The target is a response regulator receiver domain-containing protein from Bradyrhizobium. Receiver domains like this one are the signal-receiving switches of bacterial two-component systems. The binder is a minibinder of 66 residues. Every structure and every binding effect described here was computed; none was measured at the bench.

Target sequence: MNKKALICVVDDDALLRNSLSNLLRAAGHEVACFESAESFLDSEESDRCDCVVSDIHMPGLSGIDLVERVAEMSDAPKVILITGHPEESWRERAMYSGTAGFLRKPIEAQSLLDIVQRSVDA

Starting design: SEEEKKEELKRFKLELAKVVPELVDIVKEMKKKGKSPEEIYETTKPKREVIALMAQVIEQRAKELQ

Predicted complex (target, then binder):
Amino acid sequence: MNKKALICVVDDDALLRNSLSNLLRAAGHEVACFESAESFLDSEESDRCDCVVSDIHMPGLSGIDLVERVAEMSDAPKVILITGHPEESWRERAMYSGTAGFLRKPIEAQSLLDIVQRSVDA
Amino acid sequence: SEEEKKEELKRFKLELAKVVPELVDIVKEMKKKGKSPEEIYETTKPKREVIALMAQVIEQRAKELQ
């Protein structure tokens, strides 16, 4: 099933955020963008999005902090974390907190589309 | 629609066309200040990675619209 969904992109890097948004909208998803985890968590979209794509390293709340906060929600969206670091401790924390997956930098466009689609189809 | 998809791609290509010269200017300024190749590589790495992703998006979208 090729399900269209609302994807929220959380990244403090405006160019990366815009690139991810363009890619996901081209695939047919609705996209809402946020420059911080705090702005996402305060938004109306946090209650209704199907999937969150977030960088781990951001000012303020990290992507790992975001996963922990989202896990407290009654109908939590799937979370995909973007990382430039292959640290095992992040993976263990994120898996325990319910993350749907990881995507390593540099981001490969088809890999992002595949992981997002699997997350929204599940 | 197909026309909406073509227009989105056009705007995205224009965005890339603006970003590449910005990266070139950063490299030129760092060389002018005597920064090492390693410093230049590390400083520019995030922007180079995003540019590579933008190019992939454009290539993928162009294939779909052929």

The starting design sat with two helices against one side of the target. That side is made of a helix running from the target's L15 to A26, a nearby loop (K105 to E108), and the start of the next helix at A109 and Q110.

The binder's first helix supplied F12, which lay against the target's S19 and N22, E15, which hydrogen-bonded to N18, and V19, which rested on L15. Its second helix did more of the work. E49 met P106, V50 covered L15 and L16, and L53 nestled among S19, I107 and A109. Q56 hydrogen-bonded through its side chain to the backbone of I107 and A109 and also touched E108. Further along, V57 met L23, Q60 hydrogen-bonded to Q110, and R61 lay over A26.

Each round below tried a swap on the template, meaning the best design so far.

## Round 1: M54->Y

M54 sits on the binder's second helix, next to L53. In the starting design it made only a glancing contact with the target's S19. The swap put a large aromatic ring with a hydroxyl in place of a flexible, greasy chain.

The model judged the tyrosine version less likely to bind, so the template stayed as it was. No reliable placement emerged for Y54, so its new contacts can't be described. Tyrosine's bulk and rigidity may have been hard to fit so close to the target helix.

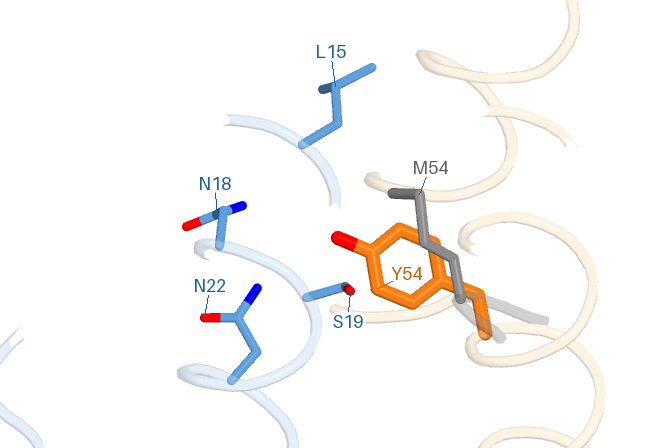
Close-up of M54->Y near the target's L15, N18, S19 and N22, with the old side chain in gray, the new one in orange and the target's residues in blue. Dashes in these pictures mark polar contacts in a single prediction; the description keeps to bonds found in a majority of the models.

## Round 2: L53->Y

L53, one position earlier, was more deeply involved, packing against the target's S19, I107 and A109. This swap also brought in a tyrosine.

It came out behind in the prediction, and leucine was kept. The model could not place the variant with confidence. A likely reason is size: the ring is larger than leucine and carries a polar group into a mostly greasy contact.

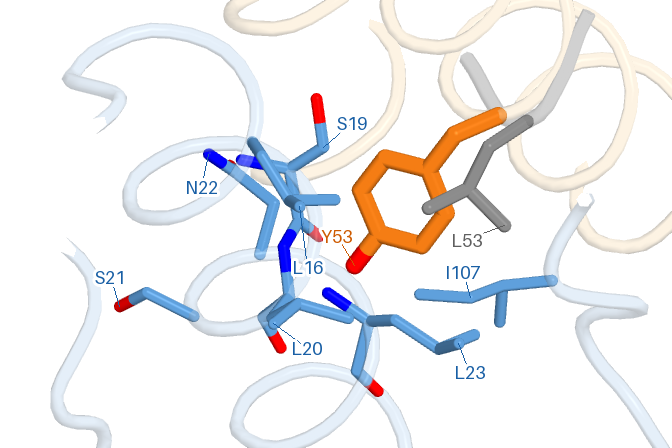
Close-up of L53->Y, laid onto the earlier design's pose, with the target's L16, S19, L20, S21, N22, L23 and I107.

## Round 3: V57->I

V57 lies farther along the second helix, where it touched the target's L23. Isoleucine has the same branched shape with one more carbon.

The swap was predicted to be beneficial, and I57 joined the template. The new side chain still met L23 and now reached S19 as well. The extra carbon plausibly gave the binder a little more greasy surface to bury.

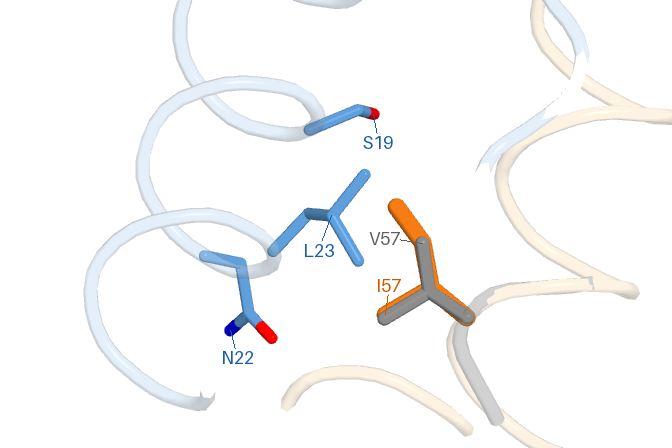
Close-up of V57->I beside the target's S19, N22 and L23.

## Round 4: R61->L

In the new template, R61 lay over the target's A26 and also hydrogen-bonded to N22. Leucine could still offer greasy contact, but neither a charge nor a side-chain hydrogen bond.

The prediction was deleterious, and R61 stayed. The modelled complex was too uncertain to say where L61 went. Losing the hydrogen bond to N22 is a reasonable explanation.

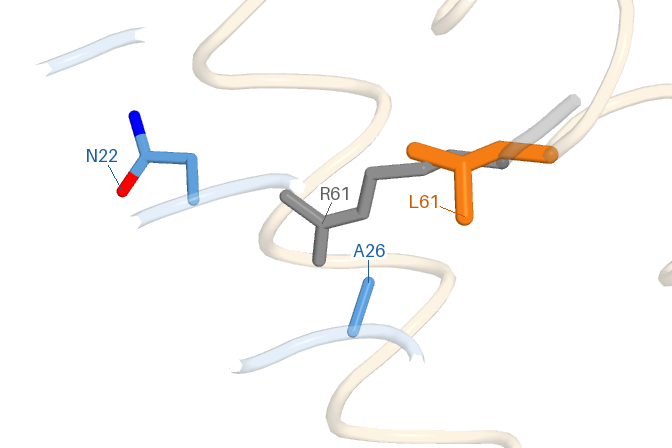
Close-up of R61->L near the target's N22 and A26.

## Round 5: M54->S

The template's M54 now rested on the target's L15. Serine is much shorter and polar, so this swap tested the position from the opposite direction to round 1.

A large predicted loss followed, and methionine was retained. S54 had no dependable position in the model. Serine is probably too small and too polar to replace methionine's cover over a leucine.

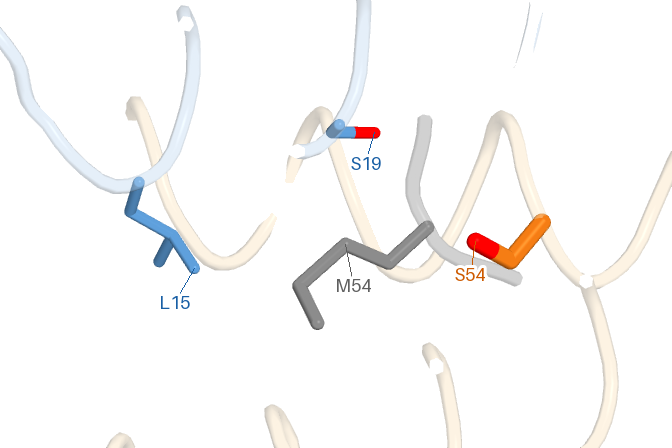
Close-up of M54->S facing the target's L15 and S19.

## Round 6: F12->I

F12, on the binder's first helix, packed against the target's S19 and N22. Isoleucine kept the greasy character but gave up the aromatic ring.

The swap was predicted to be neutral, so the template did not change. I12 still touched N22 but no longer S19. The ring itself seems not to be essential here, perhaps because another greasy side chain can cover part of the same patch.

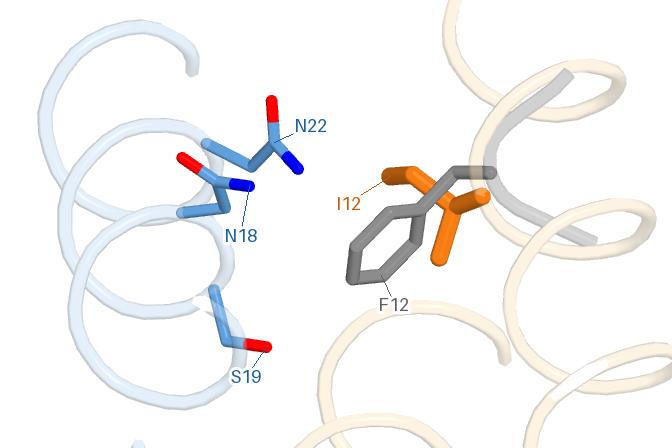
Close-up of F12->I with the target's N18, S19 and N22.

## Round 7: E15->L

E15, one turn along the first helix, touched the target's L15 and hydrogen-bonded to N18. The swap replaced this charged side chain with a greasy one of similar size.

By the model, the result was far less likely to bind, and E15 was kept. The leucine variant gave no trustworthy arrangement at the interface. Losing the charge and polarity may have hurt, though the contacts alone do not clearly account for so large a drop.

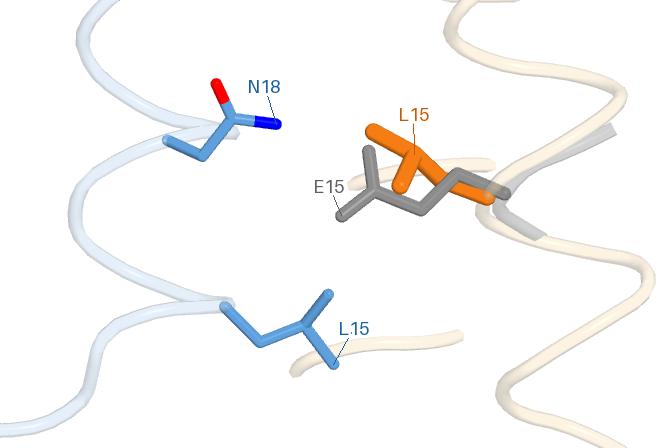
Close-up of E15->L, laid onto the earlier design's pose, near the target's L15 and N18.

## Round 8: V19->A

V19, also on the first helix, packed against the target's L15. Alanine trims it to a single methyl group.

The model saw no real difference, and the template carried on with valine. A19 only grazed L15, and the hydrogen bond between the binder's E15 and the target's N18 disappeared too. Neither contact, then, appears decisive on its own in the prediction.

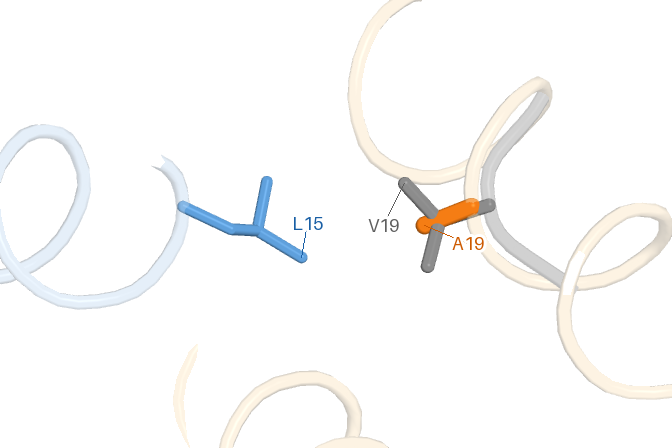
Close-up of V19->A against the target's L15.

## Round 9: E49->W + L53->I

Two neighbors on the second helix changed together. E49 packed against the target's P106, while L53 covered I107 and A109. One swap brought in a large aromatic; the other moved leucine's branch point closer to the backbone.

The pair fell far behind in the prediction, and both original residues stayed. Neither new side chain could be located with confidence. The tryptophan's bulk and the isoleucine's altered shape are both possible causes, and this round cannot separate them.

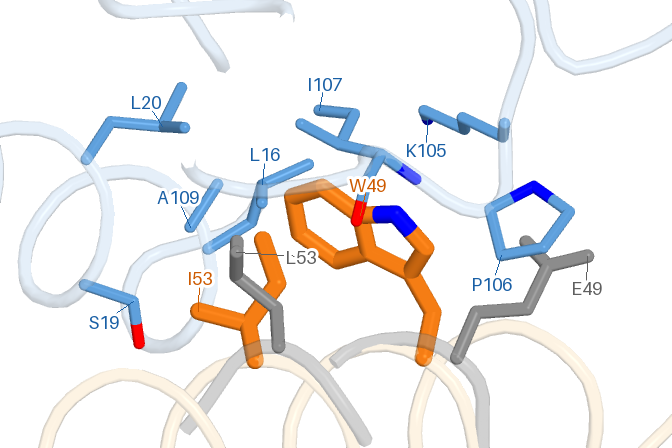
Close-up of E49->W and L53->I, laid onto the earlier design's pose, with the target's L16, S19, L20, K105, P106, I107 and A109.

## Round 10: L53->V

Here L53 changed alone. It still packed on the target's I107 and A109, and valine offered a shorter greasy side chain.

This was predicted to be strongly deleterious, so the template kept its leucine. The model gave no firm position for V53. Valine probably falls short of filling the space leucine occupies.

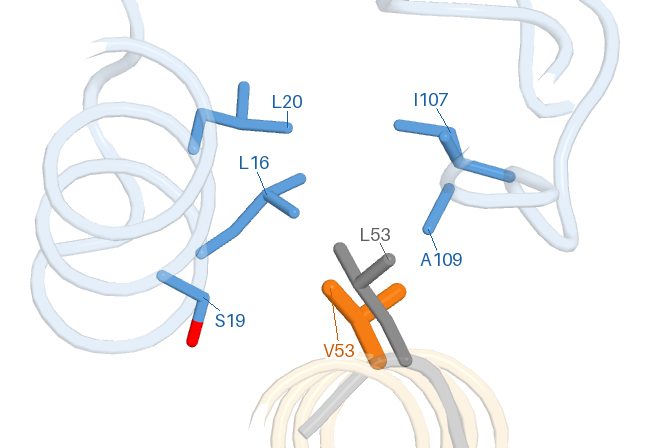
Close-up of L53->V, laid onto the earlier design's pose, with the target's L16, S19, L20, I107 and A109.

## Round 11: V50->T

V50 packed on the target's L15 and L16. Threonine is close to valine in size but exchanges a methyl for a hydroxyl.

The swap came out ahead in the prediction, and T50 entered the template beside I57. It touched the same two leucines as before, so the listed contacts do not explain the gain. They show only that threonine's similar size let it keep valine's place.

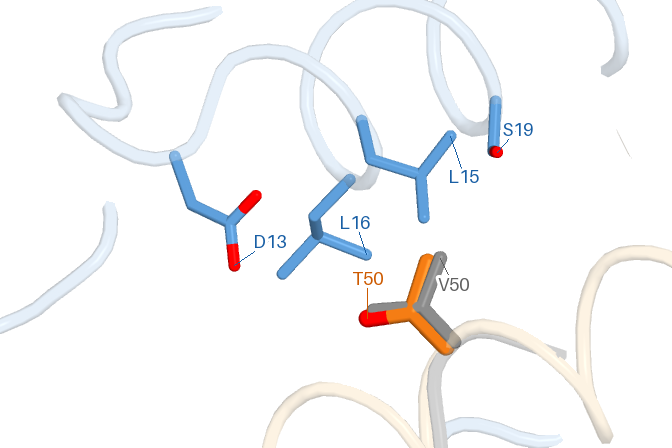
Close-up of V50->T near the target's D13, L15, L16 and S19.

## Round 12: K33->Q

K33 sits near the end of the first helix and had no steady contact with the target. Glutamine removes its positive charge but stays polar.

The predicted effect was neutral, and lysine remained. Q33 made no steady contact either, which fits a position away from the interface.

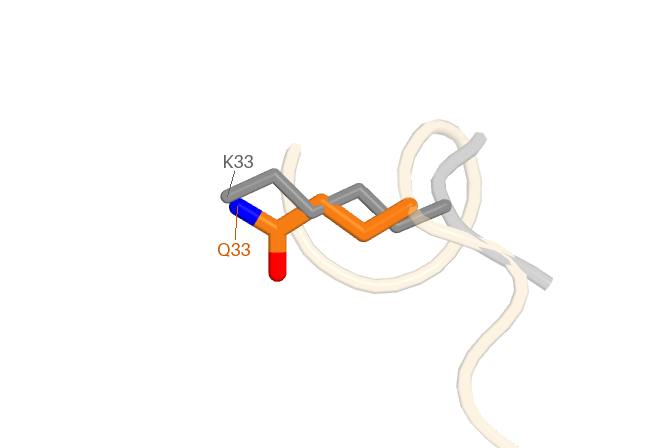
Close-up of K33->Q, where no target residue is close enough to be drawn.

## Round 13: V19->A + R61->K

This round paired the alanine from round 8 with a new change at R61. V19 packed on the target's L15; R61 lay over A26 and hydrogen-bonded to N22. Lysine kept the positive charge but not arginine's broad, flat end.

The double swap was predicted to be far worse, and neither change was carried forward. Both side chains lacked a credible placement. Since V19->A alone had been neutral in an earlier template, suspicion falls on R61->K, but lysine was not tested by itself.

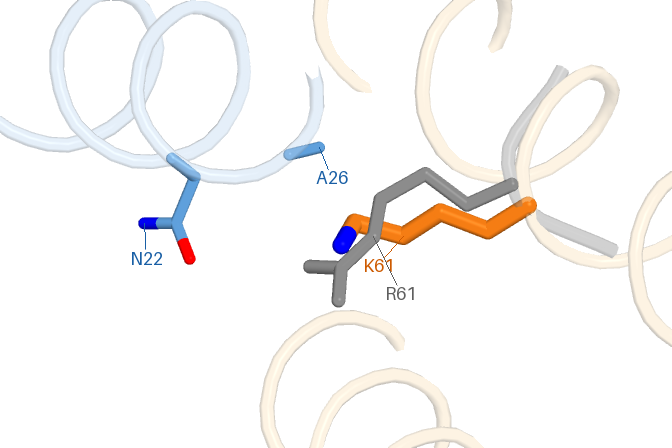
Close-up of the R61->K part of the pair, with the target's N22 and A26.

## Round 14: E49->F + M54->A

E49 again met the target's P106, and M54 again rested on L15. The pair introduced an aromatic at one position and cut the other down to a methyl.

A large predicted loss resulted, so the template was unchanged. No settled pose was available for F49 or A54. Alanine's small size could have exposed the target's L15, but the phenylalanine may be just as responsible.

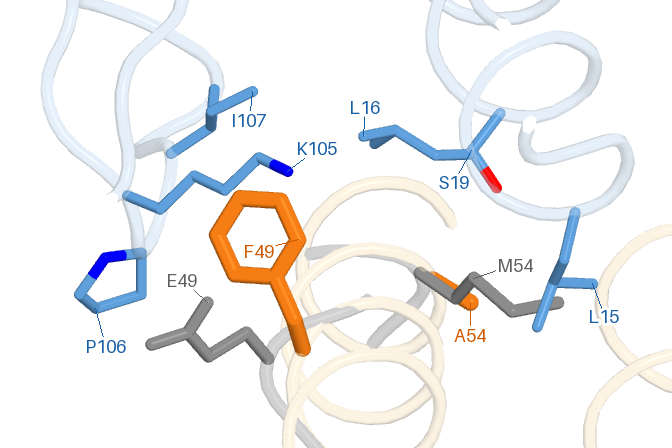
Close-up of E49->F and M54->A, laid onto the earlier design's pose, with the target's L15, L16, S19, K105, P106 and I107.

## Round 15: E49->D

This time E49, still packed against the target's P106, changed to its shorter acidic cousin.

The model rated the two about equal, and glutamate stayed in the template. D49 kept the contact with P106, and the binder's Q56 gained one with the target's E108. Keeping the negative charge while losing a little length seems to be tolerated here.

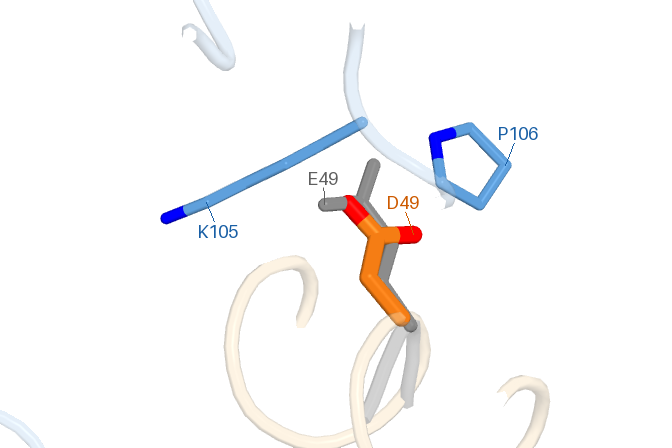
Close-up of E49->D beside the target's K105 and P106.

## Round 16: E64->N

E64 lies near the far end of the second helix, without a steady contact to the target. Asparagine is shorter and uncharged, but still polar.

The swap was more likely to bind, by the model, and N64 became part of the template. It made no steady target contact either, so the interface offers no explanation for the improvement.

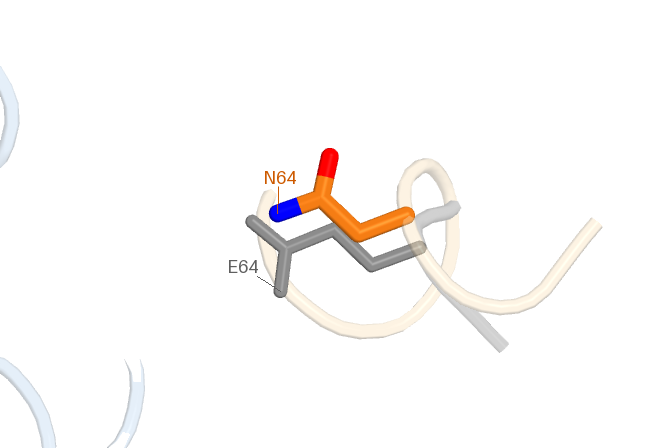
Close-up of E64->N, where no target residue is close enough to be drawn.

## Round 17: K47->F

K47, near the start of the second helix, only brushed the target's L15. Phenylalanine would replace its positive charge with a greasy ring.

The prediction was markedly deleterious, and K47 was kept. The model left the position of F47 unresolved. Losing a charged, water-friendly side chain at a lightly used position may be part of the problem.

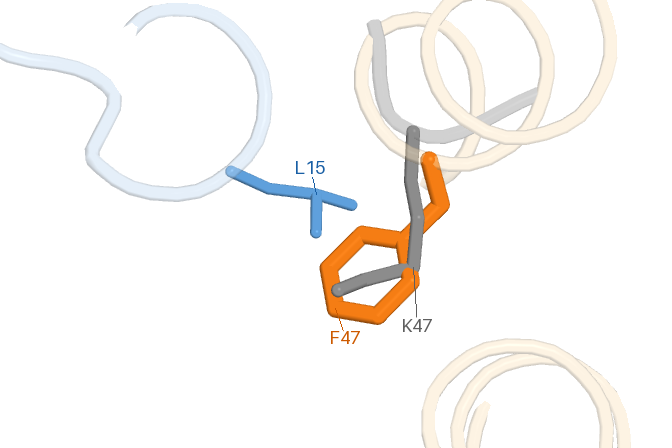
Close-up of K47->F, laid onto the earlier design's pose, near the target's L15.

## Round 18: L14->G + Q60->I

L14, on the first helix, had no steady target contact. Q60, on the second, hydrogen-bonded to the target's Q110. The pair removed one side chain entirely and made the other greasy.

Together they were predicted to be beneficial, and both were adopted. I60 lightly touched the target's L23, A109 and Q110, G14 touched nothing steadily, and the binder's E15 lost its contact with L15. Light greasy contact from I60 might have compensated for the lost hydrogen bond, but the two swaps were never separated.

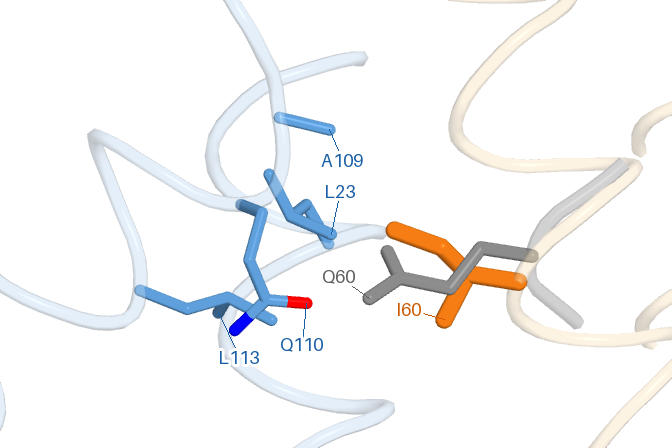
Close-up of the Q60->I part of the pair, with the target's L23, A109, Q110 and L113.

## The final design

The last template was the best design overall, carrying L14->G, V50->T, V57->I, Q60->I and E64->N. It was predicted to bind far better than the starting design, with a confidently modelled interface.

Final design: SEEEKKEELKRFKGELAKVVPELVDIVKEMKKKGKSPEEIYETTKPKRETIALMAQIIEIRAKNLQ

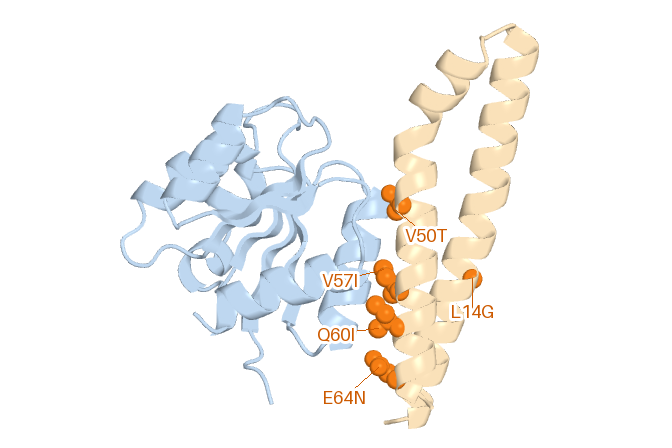
The whole final complex, with the target in pale blue, the binder in pale orange and the side chains that differ from the start as orange spheres.

## What this target wants from a binder

The predictions favor a greasy second helix laid along the target's L15 to A26 helix and reaching the loop at P106 and I107. L53 is its center. Leucine suits the space by I107 and A109; valine and tyrosine both fared worse alone, and isoleucine did so in a pair. Position 54 calls for methionine's length and flexibility over the target's L15: tyrosine and serine each lost ground, as did alanine alongside another swap.

Isoleucine is favored at 57, by S19 and L23, and threonine at 50, by L15 and L16, although the reason for threonine's advantage is unclear. At 61, arginine is the safest choice because it pairs a hydrogen bond to N22 with cover over A26. Leucine was worse, and lysine is doubtful. At 49, a small acidic residue suits P106, while large aromatics appeared only in pairs that did badly.

The first helix is more forgiving at F12 and V19, where smaller greasy residues were neutral when tried alone. E15 should not become leucine, nor K47 phenylalanine. Isoleucine at 60 is promising, but its credit is shared with glycine at 14. Finally, the gain from N64 is a reminder that positions away from the interface can matter in the prediction, even when the contacts cannot say why.